The nanobody in this tutorial covers a helix on its target, an exposed tryptophan in the loop leading into that helix, and parts of the neighboring strands and loops. The target is an ASCH domain-containing protein from Pectobacterium.

Target sequence: MVDRSKTVTSLFPDVRSGKKQHTIRWGEGKIIPGPMRYVNADDDFDTLVVQVTEVKTMNFFSVARYLCRLEEWPDEVLLSGMREHYPDSRLDSEVAVIHHLVPLT

Starting nanobody: QVQLQESGGGLVQAGGSLRLSCAASGRGSSKYILGWFRQAPGKEREFVAAVDPRGGTTYNADSVKGRFTISRDNAKNTVSLQMNSLKPEDTAVYYCAALRFLPNGGGYLEYWGQGTQVTVSS

Numbering runs sequentially along each chain and follows no antibody scheme. All structures and binding effects here are computed, not measured, and may be mistaken. Each variant is made from the template, the best design so far.

## Position 97

What does A97Y, at the base of CDR3, do? Predicted binding is sharply reduced. Ala97 rests against target Trp73, and with tyrosine there, no reliable binding pose emerges. The space probably cannot hold a large ring.

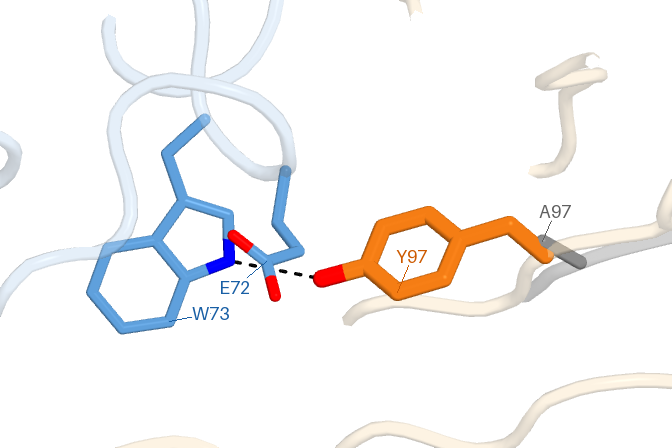
A97Y beside target Glu72 and Trp73, with the old side chain gray, the new one orange and target residues blue. In every panel, a dashed line is a polar contact in that particular model; the description keeps to bonds found in a majority of the models.

## Positions 35, 101 and 106

How does G35Y in CDR1 fare with F101L and G106E in CDR3? The variant is expected to be a weaker binder, and its placement is uncertain. In the template, Phe101 lies on target Leu78, Gly81 and Met82, while both glycines only graze the target. Enlarging either glycine might cause crowding.

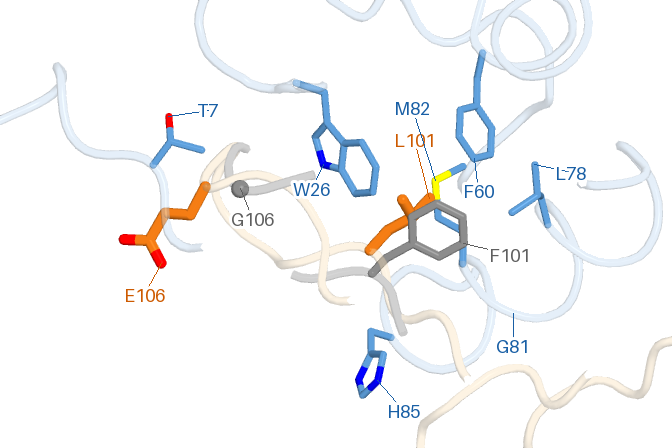
F101L and G106E with target Thr7, Leu78, Met82 and His85.

## Positions 101 and 109

And F101V with L109E, both in CDR3? Predicted binding is essentially unchanged. Val101 loses target Leu78 but keeps Gly81, Met82 and the backbone hydrogen bond to His85. Glu109 gives up leucine's contact with target Ser10. Neither lost contact appears essential, and the template stays.

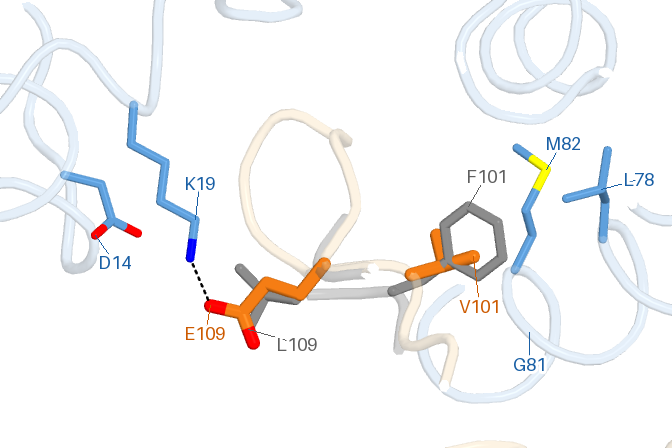
F101V and L109E with target Asp14, Lys19, Leu78 and Met82.

## Position 101

What about F101L alone? It is predicted to be tolerated, with no gain to carry forward. Leucine keeps phenylalanine's partners, although binder Gly105 loses its backbone hydrogen bond to target Tyr86. A nonaromatic hydrophobe seems sufficient, which points to G35Y or G106E as the earlier problem.

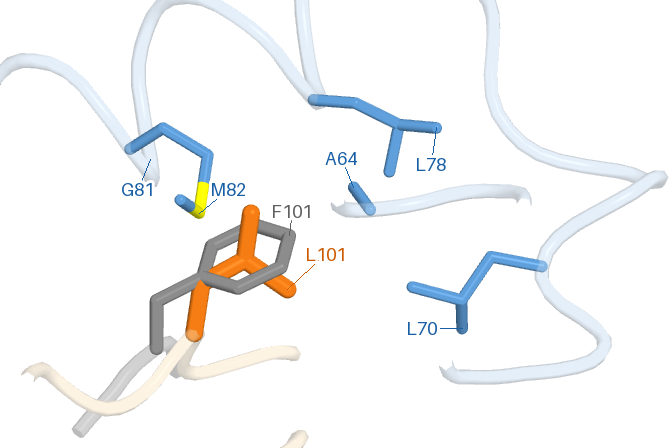
F101L among target Leu70, Leu78, Gly81 and Met82.

## Positions 59, 97 and 109

What follows from Y59K in CDR2 plus A97M and L109Y? The set is predicted to be severely damaging and yields no dependable pose. In the template, Tyr59 covers target Glu76 and Val77 and hydrogen-bonds to Ser80. Methionine may crowd target Trp73, as suspected for A97Y, but the three effects cannot be separated.

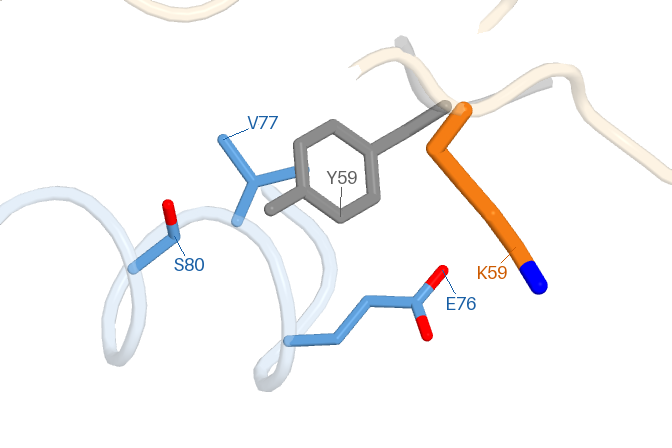
Y59K near target Glu76, Val77 and Ser80.

## Positions 50 and 59

How does CDR2 take A50L with Y59M? Predicted binding is reduced, with no clear docking arrangement. Ala50 and Tyr59 both touch Val77 on the target helix. Leucine may be too bulky there, and methionine lacks tyrosine's ring and hydroxyl.

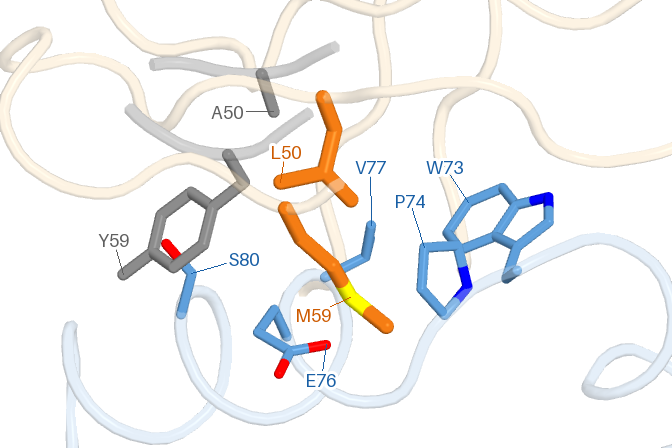
A50L and Y59M with target Pro74, Glu76, Val77 and Ser80.

## Positions 99 and 110

What comes of pairing L99R with E110D in CDR3? A weaker binder is expected, its pose unresolved. Leu99 lies against target Leu70 and Trp73, and Glu110 hydrogen-bonds to that tryptophan. Arginine would bring charge into a greasy patch, while the shorter aspartate might not reach its partner.

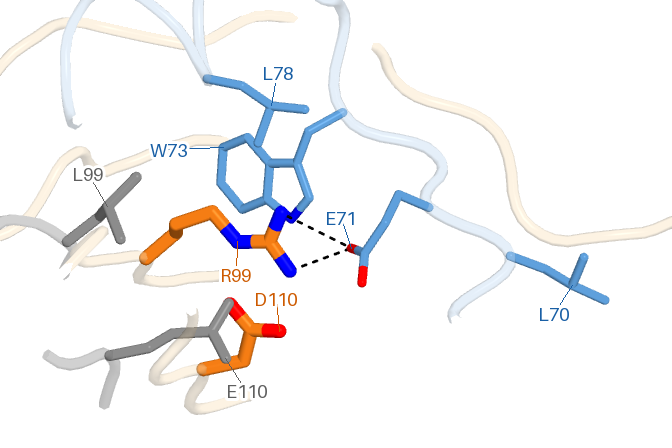
L99R and E110D near target Leu70, Glu71 and Trp73.

## Position 102

Does L102F in CDR3 make a difference? Predicted binding stays about the same, so the swap is not kept. Leucine only brushes target Val8, His85 and Tyr86, whereas phenylalanine meets Leu11 and hydrogen-bonds through its backbone to Tyr86. Added contacts evidently need not bring a benefit.

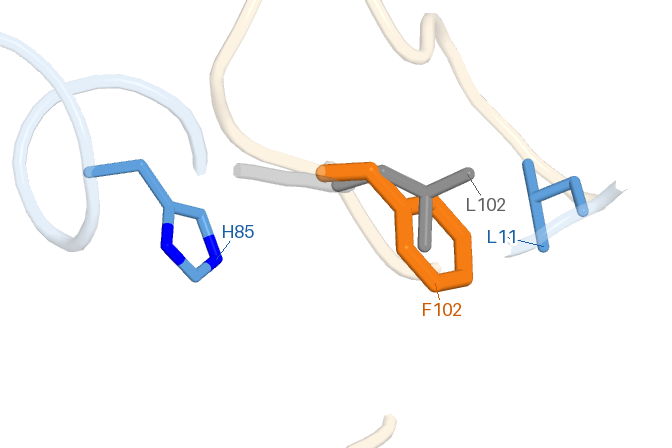
L102F with target Leu11 and His85.

## Position 104

What happens when N104D puts a charge in the middle of CDR3? Predicted binding is improved. Asn104 makes a backbone hydrogen bond to target Tyr86; Asp104 instead settles on target Val8 and Thr9 and hydrogen-bonds to the backbone of Ser10. Carboxylates are good acceptors for backbone amides, which may explain the gain. This variant becomes the template.

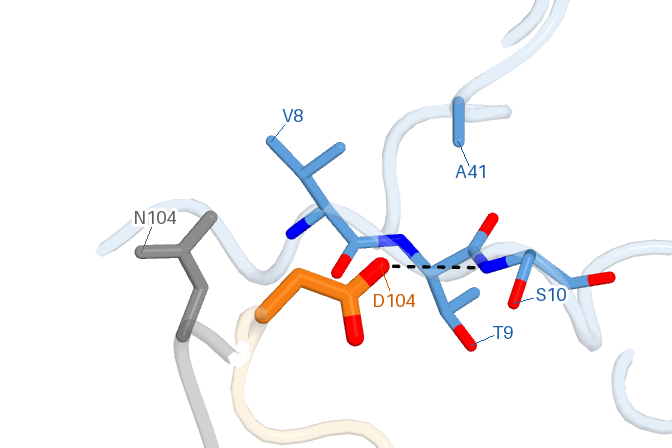
N104D beside target Val8, Thr9 and Ser10.

## Position 99

How does another acidic swap, L99E, turn out? It is predicted to be highly damaging, leaving no trustworthy pose. Burying a carboxylate where leucine meets target Leu70 and Trp73 is probably costly. Together with the arginine variant, this suggests that the site disfavors either charge.

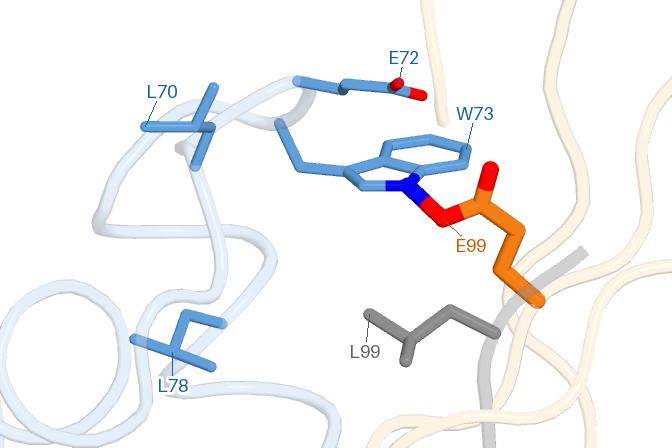
L99E among target Leu70, Glu72, Trp73 and Leu78.

## Positions 59, 105 and 106

What of Y59R combined with G105A and G106S in CDR3? Predicted binding is reduced. Arg59 still covers target Glu76 and Val77 but loses the hydrogen bond to Ser80. The glycines' backbone bonds to target Thr23 and Lys20 also go. Ala105 gains contact with target Ile24 and a backbone bond to Tyr86, apparently too little to compensate.

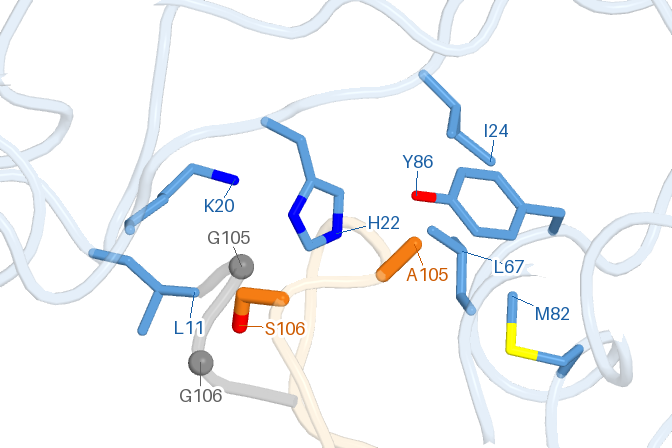
G105A and G106S with target Lys20, Ile24 and Tyr86.

## Positions 53, 98 and 110

Where does P53L in CDR2 lead, with A98P and E110K in CDR3? The variant is expected to be a much weaker binder and cannot be placed reliably. Pro53 and Ala98 hardly touch the target, but proline at 98 could distort the loop's base. Lysine also cannot accept the hydrogen bond that Glu110 takes from target Trp73.

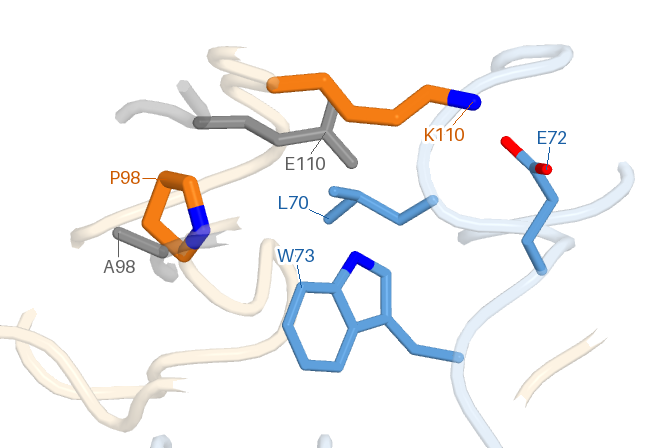
E110K and A98P near target Leu70, Glu72 and Trp73.

## Positions 98 and 110

And A98R with E110F? This pair is predicted to be damaging. Phe110 lies against target Leu70 and Trp73 without the hydrogen bond, and Arg98 finds no lasting partner. The nanobody shifts, losing contacts from Pro103, Gly105 and Tyr108 to target His85, Thr23 and Arg69, respectively. Either swap could be responsible.

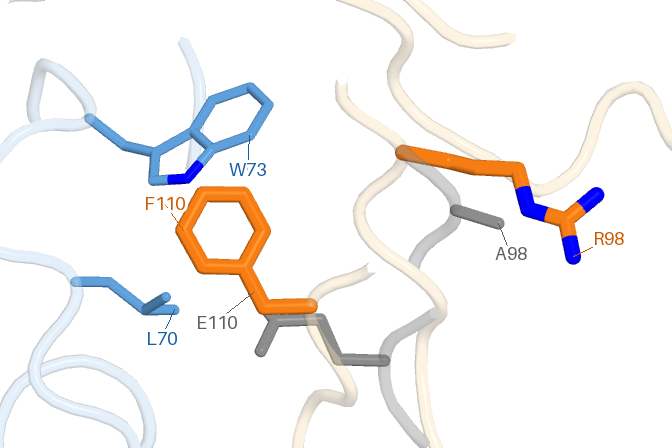
E110F and A98R beside target Leu70 and Trp73.

## Positions 103, 105 and 106

What do P103R, G105I and G106S do together in CDR3? Predicted binding is greatly improved, and all three enter the template.

Where proline touches target His85, Arg103 adds a salt bridge to Asp3 and hydrogen bonds to Ser5 and Tyr86, despite approaching the target's like-charged Arg25. Ile105 trades glycine's bond to target Thr23 for backbone pairing with Ile24, and nestles against Ile24, Arg25, Met82 and Tyr86. Ser106, like the glycine before it, bonds to target Lys20.

As the pose moves, binder Arg100 gains a salt bridge to target Glu84, while Tyr59 loses its bond to target Ser80 and Trp112 leaves target Glu72. Filling a hydrophobic hollow plausibly helps, although no swap can be credited alone.

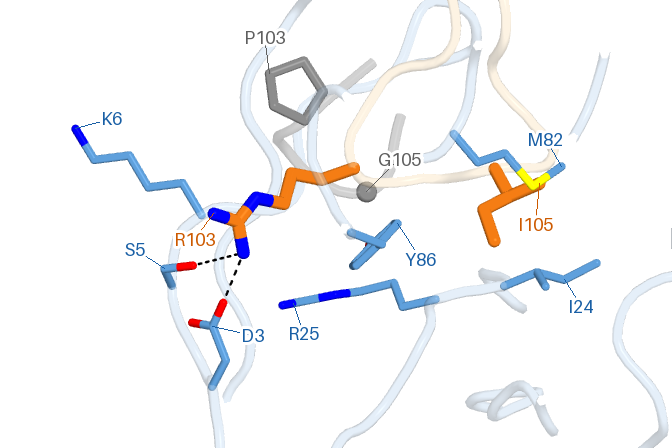
P103R and G105I with target Asp3, Ser5, Ile24, Arg25 and Tyr86.

## Positions 98 and 102

How does L102F fare now, alongside A98Q? The pair is predicted to be advantageous and joins the template. Phe102 keeps leucine's contacts with target Val8 and Ser10 and exchanges Thr9 for Ala41. Gln98 just grazes target Trp73, which binder Ile33 now also contacts. Binder Arg100 loses its salt bridge, and Asp52 its bond to target Ser80. The remodeled loop may suit phenylalanine better, or glutamine may help indirectly.

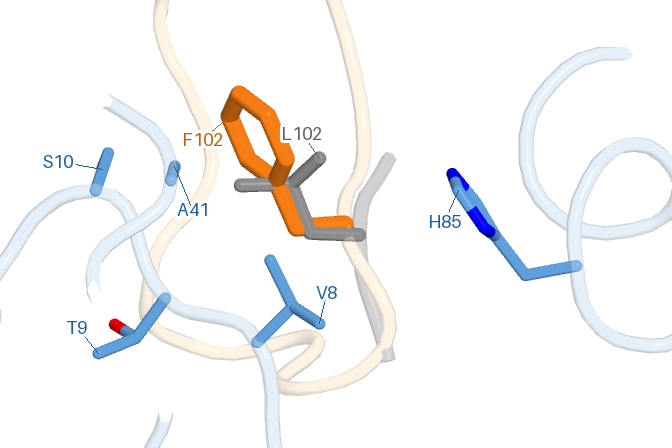
L102F near target Val8, Thr9, Ser10 and Ala41.

## Positions 52 and 109

What is the effect of D52N in CDR2 with L109F in CDR3? Predicted binding is strongly reduced, so the template stands. Position 52 skims target Ser80 either way. Phe109 loses leucine's contact with target Ser10, and Phe102 comes away from target Val8, Ser10 and Ala41, suggesting a disturbance that spreads through the loop.

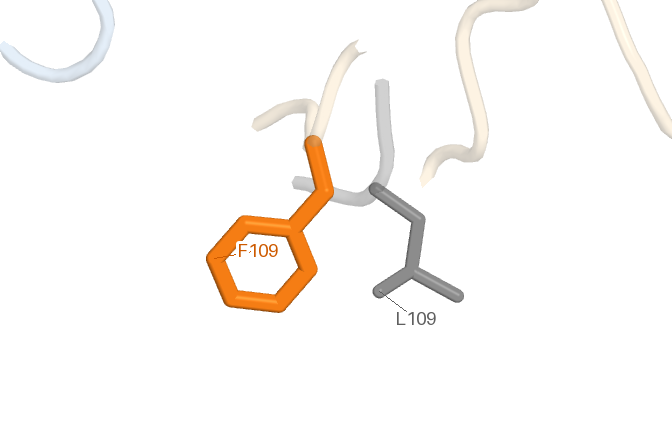
L109F, with no target residue close enough to be drawn.

## What the target favors

The best design carries A98Q, L102F, P103R, N104D, G105I and G106S, and is expected to be a much stronger binder than the starting nanobody.

Final sequence: QVQLQESGGGLVQAGGSLRLSCAASGRGSSKYILGWFRQAPGKEREFVAAVDPRGGTTYNADSVKGRFTISRDNAKNTVSLQMNSLKPEDTAVYYCAQLRFFRDISGYLEYWGQGTQVTVSS

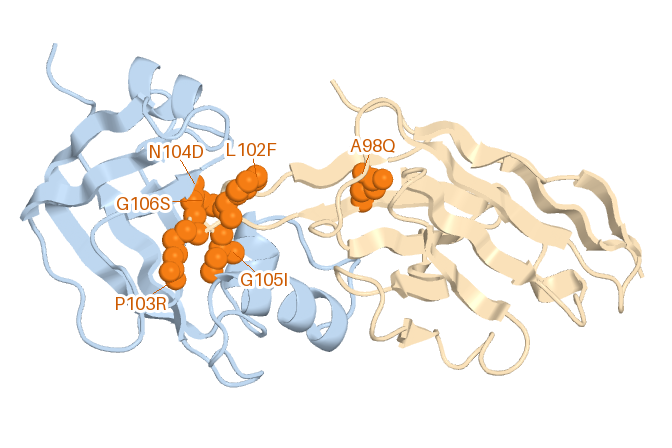
The final complex, with the target pale blue, the binder pale orange and the changed side chains as orange spheres.

Around target Leu70 and Trp73, the predictions favor a small Ala97, a hydrophobic Leu99 and, less certainly, a hydrogen-bond acceptor such as Glu110. In the binder's framework, Phe37 adds packing and Arg45 forms a salt bridge with target Glu72. Binder Ile33, Phe47, Ala50, Tyr59 and Phe101 cover the target helix, with leucine or valine also tolerated at 101.

The predicted gains come from CDR3. The favored loop sets Phe102 against target Val8 and Ala41, and Arg103 along target Tyr86. An acidic Asp104 and a small polar Ser106 engage target Lys20, while hydrophobic Ile105 pairs its backbone with target Ile24. Of these swaps, only N104D shows a predicted benefit on its own.

The predictions argue most clearly against bulk at binder position 97 and charge at 99. Replacing Tyr59 or Glu110 is also disfavored, though only tested alongside other swaps, as is combining D52N with L109F.